Side-chain swaps in a minibinder against a YusW-like protein

The starting design was a 68-residue minibinder modelled against a YusW-like protein from Bacillaceae, with its third strand lying alongside a strand of the target. All structures and effects on binding described here were computed, not measured.

Target sequence: MRKLTIITFAVYLCLFTIRAEASTLQNSFSFKCMVVSNGIEHEWEFSSPNEFEVENGNVVEKGERAKKEVEALFQHLEVTEIARVEELVKKMDSFGYQNAERFELKWMDASGRLYTWVWDENDQ

Starting binder: QSVNAEPLIDPNDIADVRFSDGYYIVDIRGGPYVTFQSPAQLRQFAERLEVSPENRARIEAVIRRVEQ

A model of the two together, with the target as the first chain:
Amino acid sequence: MRKLTIITFAVYLCLFTIRAEASTLQNSFSFKCMVVSNGIEHEWEFSSPNEFEVENGNVVEKGERAKKEVEALFQHLEVTEIARVEELVKKMDSFGYQNAERFELKWMDASGRLYTWVWDENDQ
Amino acid sequence: QSVNAEPLIDPNDIADVRFSDGYYIVDIRGGPYVTFQSPAQLRQFAERLEVSPENRARIEAVIRRVEQ
Repeated sequence: MRKLTIITFAVYLCLFTIRAEASTLQNSFSFKCMVVSNGIEHEWEFSSPNEFEVENGNVVEKGERAKKEVEALFQHLEVTEIARVEELVKKMDSFGYQNAERFELKWMDASGRLYTWVWDENDQ
Repeated sequence: QSVNAEPLIDPNDIADVRFSDGYYIVDIRGGPYVTFQSPAQLRQFAERLEVSPENRARIEAVIRRVEQ
């Protein structure tokens, strides 16, 4: 029992530490990310308090599955006010969206400040 | 010495400061552009990020031009 208690406490501390370092999407007012990958436009959107949407080409998805995908993307990108656009594009690649032609991200943080990233392969 | 943080933005990373369509915009090289509704919000941003005296002067020049 005491060996189990020690292991449980360590796991709890690790989970708490991980959460403390990440921005949470639900503290934001909005998040909208778009990428054109291999000629197809993909879009992820959150609007406070609980509106989520994923768009792949002409197919729109809402509800719980969209929520999970938007939350996963936000966490994967590690969005902060100091994020560099080239790093965000690389993270889109590792999220499954390779050969990006264009990337746009709009994020309104908890303080209501709006940040916009734009990247285009032709402007490089 | 106050709180924090290592510098989040190189003081010379501001590529442009402008007023467009009723908003102030700070364009950060390699990063986002940030939109502000008022001079007060823009000044608060400049103080929080400890922008260089040159960039602070660019910001004030834009505010002065818009308000005249």

In that third strand, binder Y33 and T35 formed backbone hydrogen bonds with target T116 and L114, respectively. Y33 also lay against target T116 and V118, P32 against Y115 and W117, and V34 against Y115. From the binder's loops, L8 and I9 touched target I82, and G30 shared a backbone hydrogen bond with target V85. In the binder's first helix, R48 formed a salt bridge with target E81 while sitting near the like charge of target R113.

Each step was compared with the reference, meaning the best design up to that point. Residues numbered 80 and above always belong to the target, and all others mentioned belong to the binder.

1. The swap I9→A shortened a loop side chain that had rested against target I82. The predicted effect was large and positive, and this variant became the reference. A9 now made a backbone hydrogen bond with I82, while binder F36 gained contact with target R113 and Y33 stopped resting against T116. The smaller side chain probably let the loop approach closely enough for the backbones to pair.

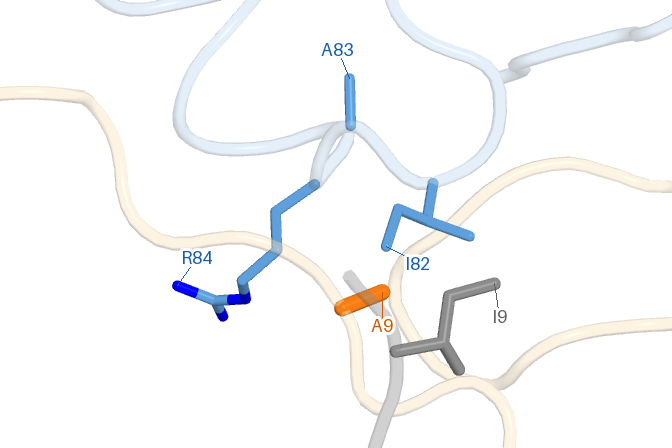
I9→A near target I82, A83 and R84, with the old binder overlaid on the new pose, the old side chain in gray, the new one in orange and target residues in blue. Dashes in these pictures mark polar contacts in a single prediction; the text goes by what most predictions agree on, which may be fewer bonds.

2. This step combined V34→L, T35→V and L49→V. In the strand, V34 had touched target Y115 and T35 had bonded to the backbone of L114; in the helix, L49 had touched target E81. The combination was computed to be strongly unfavorable and was dropped. The binder could no longer be placed reliably on the target, so there were no new contacts to interpret, and this step alone could not apportion the loss among the swaps.

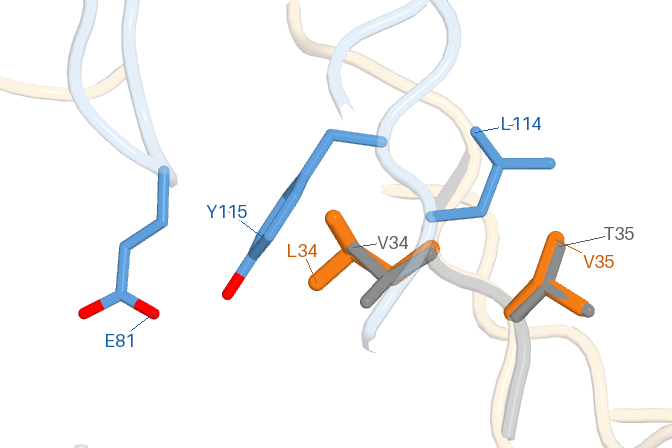
V34→L and T35→V, overlaid on the reference pose, with target E81, L114 and Y115.

3. Y33→R put a flexible, positively charged side chain on a strand residue whose backbone had paired with target T116. The variant was predicted to bind much more weakly, and the reference kept its tyrosine. No dependable bound arrangement emerged. Arginine can make the same backbone bond as tyrosine, so the known contact did not explain the result.

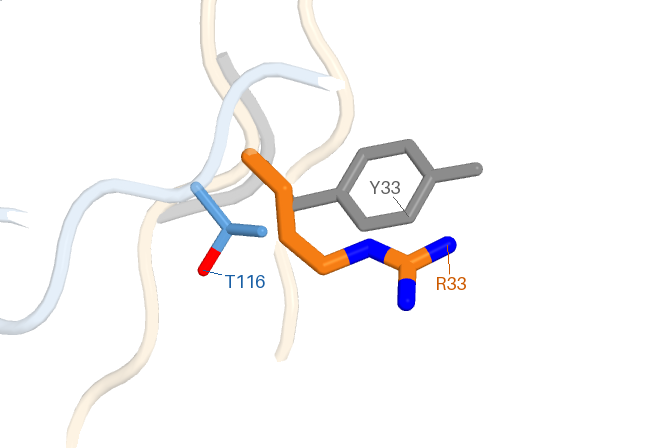
Y33→R beside target T116, with the variant superimposed on the reference pose.

4. Loop residue G30, hydrogen-bonded to the backbone of target V85, received a branched side chain through G30→T. The predicted effect was strongly negative, so glycine stayed. The V85 bond survived, T30 added a hydrogen bond to target R84, and binder A9 and V34 settled against I82 and R113, respectively, but the binder as a whole shifted. Glycine adopts backbone shapes that are costly for other residues, and losing that freedom may have outweighed the added contacts.

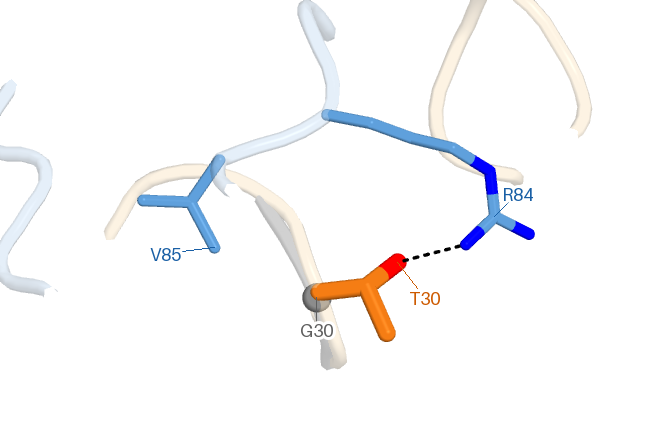
G30→T with target R84 and V85.

5. G30→S placed a smaller, unbranched side chain at the same site opposite target V85. This swap was computed to be highly unfavorable and was not kept. Once again the backbone bond remained while the binder moved. Since even serine was poorly tolerated, the likely problem at this position was the loss of glycine itself, more than the branching of threonine.

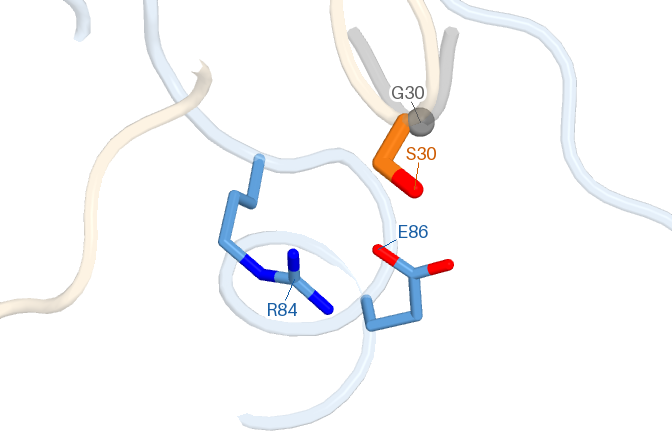
G30→S with target R84 and E86.

6. The neighboring strand residue had only grazed target A83, V85, T116 and W117 before the swap G31→T. Predicted binding became far weaker, leaving the reference unchanged. The variant had no well-defined position on the target. A glycine that lightly touches several residues can mark a spot where two chains pass very close, and threonine may not have fitted there.

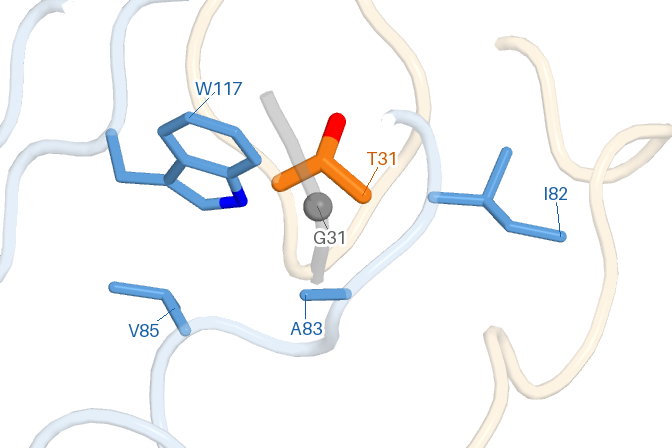
G31→T, overlaid on the reference pose, among target I82, A83, V85 and W117.

7. V34→L, part of step 2, was now made alone, lengthening the side chain that lay against target Y115. It had a large negative predicted effect, and valine was retained. Leucine still reached Y115, but the binder shifted, separating P32 from Y115 and F36 from target R113. Valine is compact and well suited to strands, and its shape probably let the neighboring residues sit against the target as well.

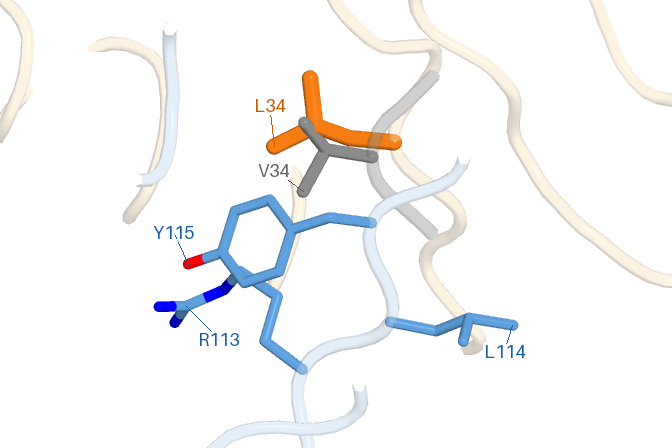
V34→L with target R113, L114 and Y115.

8. Farther along the strand, F36→V replaced an aromatic ring that had leaned on target R113. The variant was predicted to bind more tightly and became the reference, now carrying A9 and V36. Valine kept the R113 contact, binder Q41 gained a hydrogen bond to that arginine, and F45 came to rest against it. T35 also gained close contact with target L114. Removing the ring plausibly gave the binder's helix better access to R113.

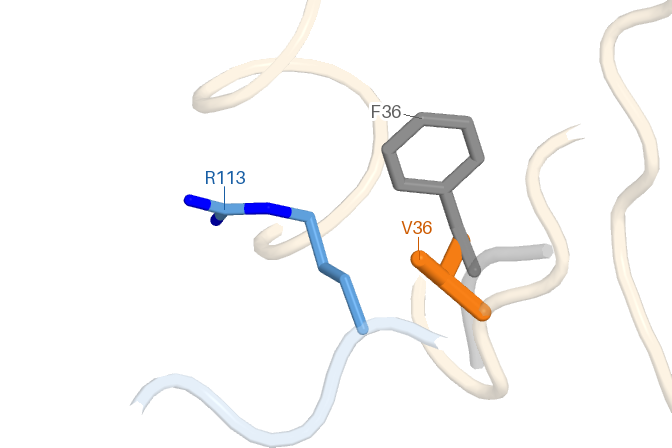
F36→V beside target R113.

9. T35→L altered a residue that both touched target L114 and bonded to its backbone. The swap was computed to be very unfavorable and was discarded. Leucine preserved both interactions, yet the binder changed position, and Q41 and F45 lost their interactions with target R113. Placing one leucine beside another can look attractive, but the shorter, strand-favoring threonine seemed to keep the wider interface better aligned.

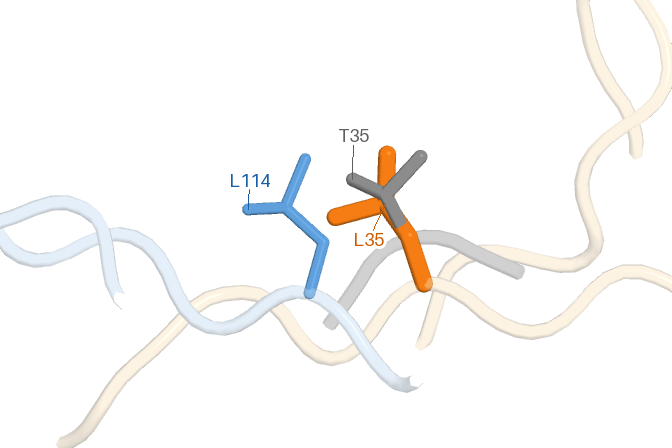
T35→L beside target L114.

10. In the helix, Q41→E exchanged an amide for an acid of similar size. Q41 had hydrogen-bonded to target R113 and to the backbone of S111. The predicted effect was negative, so glutamine remained. E41 held no stable contact with the target, and the contacts of binder F45 with R113 and L49 with E81 disappeared. Glutamate might be expected to attract arginine, but its charged side chain cannot donate a hydrogen bond, which the S111 backbone may have required.

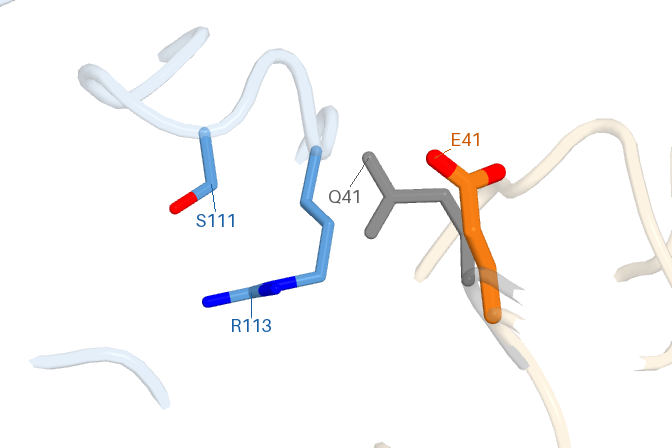
Q41→E with target S111 and R113.

11. The swaps E6→N, Y33→R and L49→A came together. The backbone of E6 had bonded to target R84, Y33 had paired with and rested against T116, and L49 had touched E81 and I82. The set was computed to be favorable, and all three swaps entered the reference. N6 and R33 kept their backbone bonds, while A49 only brushed I82. Binder Q41 now lay against target R113, Q44 hydrogen-bonded to it, and F45 traded R113 for E81. A better-seated helix may explain the gain, but no single swap could be credited. Y33→R had been strongly unfavorable alone in step 3, so its effect apparently depended on the surrounding sequence.

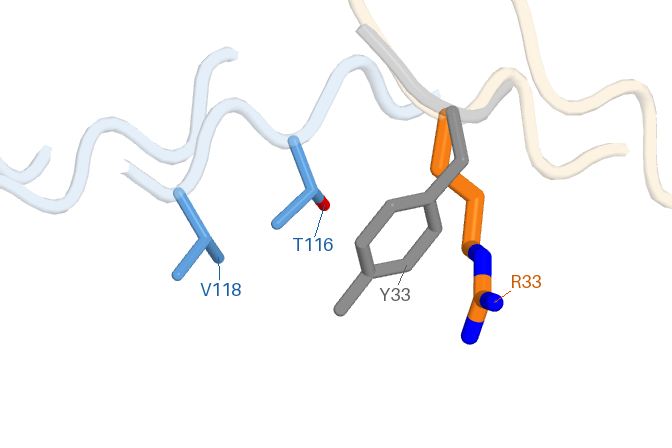
Y33→R with target T116 and V118.

12. L8→Y, R33→W and A49→F introduced aromatic rings in the loop, strand and helix. L8 had contacted target I82, A49 had just reached it, and R33 had paired with the backbone of T116. Binding was predicted to be much weaker, and none of these swaps was carried forward. Y8 touched I82, W33 lay against T116 and V118, F49 met E81 and I82, and binder P11 also reached I82. However, Q41 and Q44 lost their interactions with target R113, and F45 left E81. The added bulk may have displaced helix contacts worth more than those it supplied.

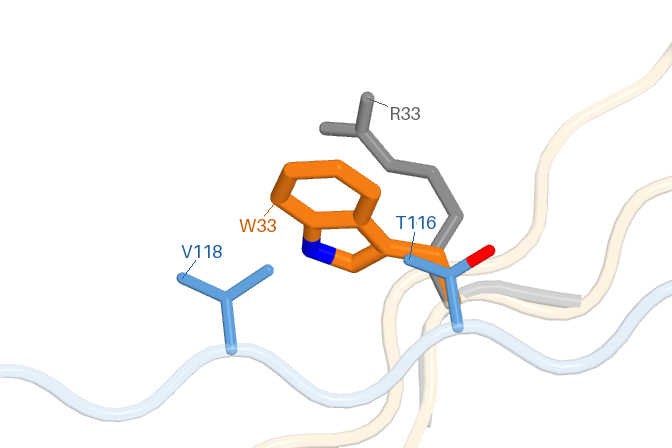
R33→W with target T116 and V118.

13. This step made L8→M, P32→Q and Q41→L. L8 had sat against target I82 and P32 against Y115 and W117, while Q41 had bonded to the S111 backbone and touched R113. Their joint predicted effect was strongly negative, and the reference stood. The modelled complex was too uncertain to show new contacts. Taking proline away from aromatic partners and removing the amide at position 41 were both plausible causes, but the swaps could not be separated.

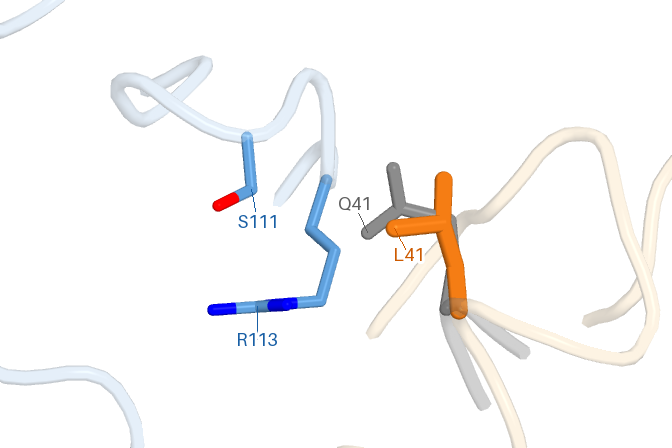
Q41→L, superimposed on the reference pose, with target S111 and R113.

14. G31→F placed a large ring where glycine had lightly touched target A83, V85, T116 and W117. The variant was predicted to bind far more weakly and was set aside. As with threonine in step 6, no reliable placement was found. The similar results for a small polar side chain and a large nonpolar one suggested a lack of room, or a need for glycine's backbone flexibility.

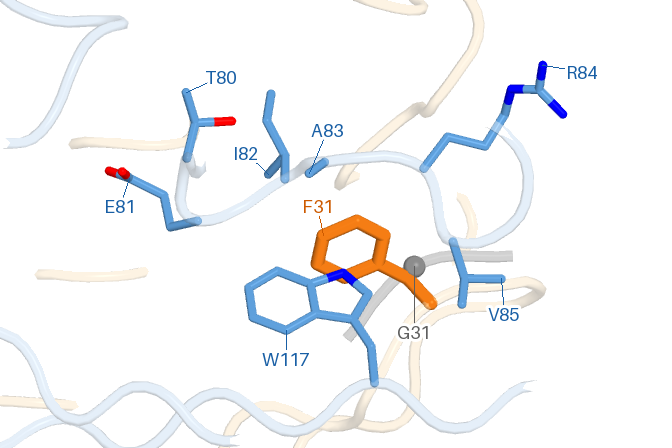
G31→F, overlaid on the reference pose, with target T80 through V85 and W117.

15. Helix residue Q44 had been hydrogen-bonded to target R113 before the swap Q44→R. The change was computed to be strongly unfavorable, so Q44 was kept. R44 made only glancing contact with R113, binder Q41 no longer rested on it, and N6 lost its bond to target R84, although P11 gained contact with I82. Repulsion was a likely cause, since the swap added a positive charge near R113, which already had binder R48 close by.

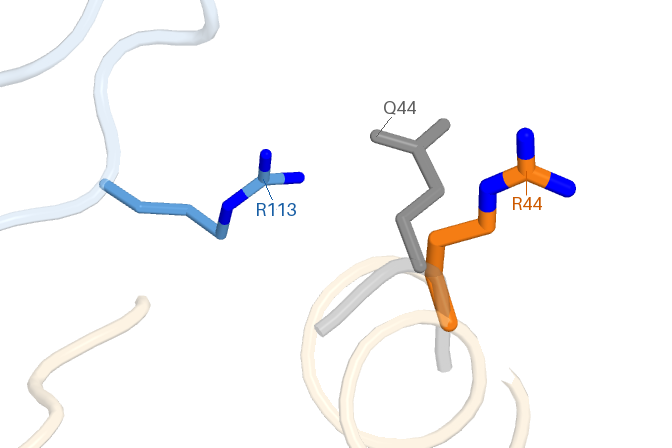
Q44→R beside target R113.

16. N6→W, L8→M and P32→Y were made together. N6 had bonded through its backbone to target R84, L8 had touched I82, and P32 had nestled against Y115 and W117. A large negative effect was predicted, and the reference did not change. The binder's position on the target became uncertain. This step shared L8→M and the loss of P32 with step 13, which cast suspicion on both changes without isolating either.

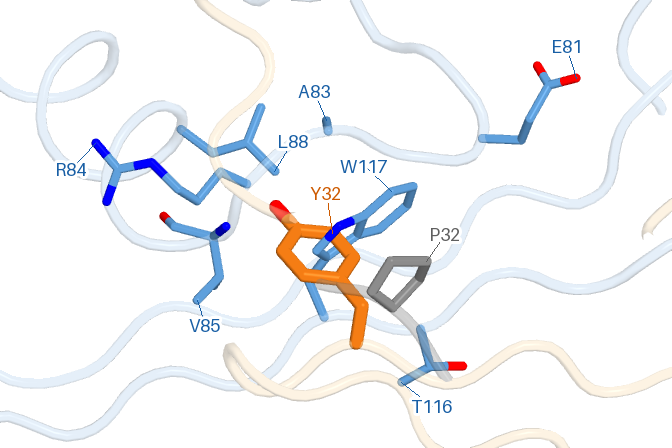
P32→Y, overlaid on the reference pose, with target residues including A83, V85, L88 and W117.

17. N6→Q added one methylene group to the loop residue whose backbone had bonded to target R84. The variant was predicted to bind much more weakly, and asparagine stayed. No trustworthy bound structure was obtained. The contacts did not explain this sensitivity: the bond came from the backbone, and glutamate, about as long as glutamine, had supported it in earlier references.

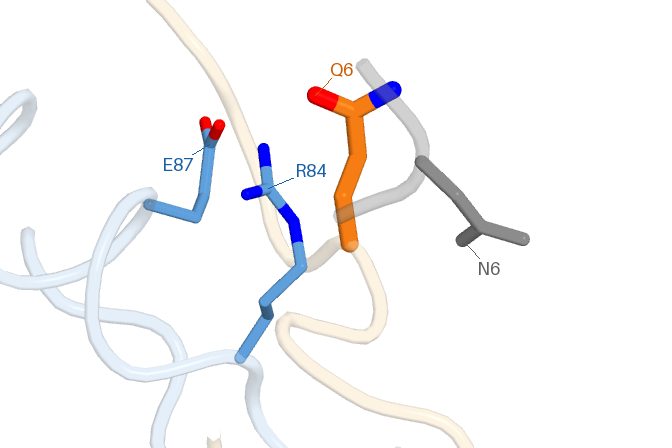
N6→Q, superimposed on the reference pose, with target R84 and E87.

The best design in the series was the reference established in step 11. It differed from the start by E6→N, I9→A, Y33→R, F36→V and L49→A, was predicted to bind much more tightly than the start, and had a confidently modelled interface.

Final binder: QSVNANPLADPNDIADVRFSDGYYIVDIRGGPRVTVQSPAQLRQFAERAEVSPENRARIEAVIRRVEQ

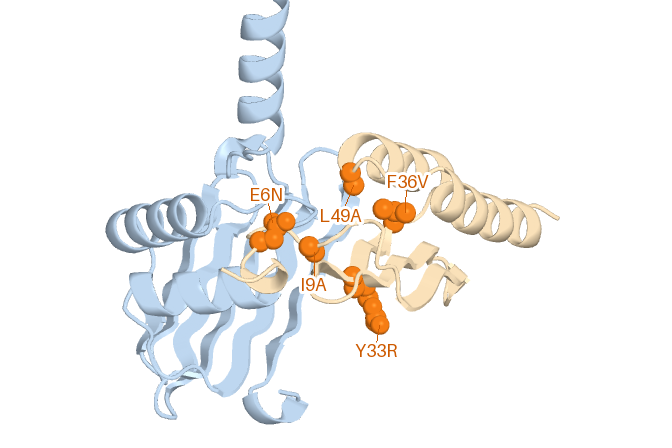
The whole final complex, with the target in pale blue, the binder in pale orange and the side chains that differ from the start as orange spheres.

Against this target, the predictions favored close backbone pairing along two stretches. Binder P7, A9 and G30 paired with target R84, I82 and V85, respectively, with the backbone of N6 also bonding to R84, while binder R33 and T35 paired with target T116 and L114. Small or compact side chains suited these stretches: alanine at 9, glycine at 30 and 31, valine at 34 and 36, and threonine at 35. The best design also kept L8 against target I82 and P32 against Y115 and W117, although these were varied only in combinations. Likewise, N6, R33 and A49 were favored as a set.

On the binder's helix, the predictions favored neutral amides at 41 and 44, facing the target's S111 and R113 region. Nearby, F45 lay against target E81, I82 and Y115, and R48 formed its salt bridge with E81, though neither was varied. The changes to avoid were side chains at 30 or 31, leucine at 34 or 35, glutamine at 6, an acid at 41, a positive charge at 44, and aromatic bulk added at 8, 33 and 49 together. Extra contacts did not improve predicted binding when they came with a shifted binder or with the loss of the helix's contacts to target R113.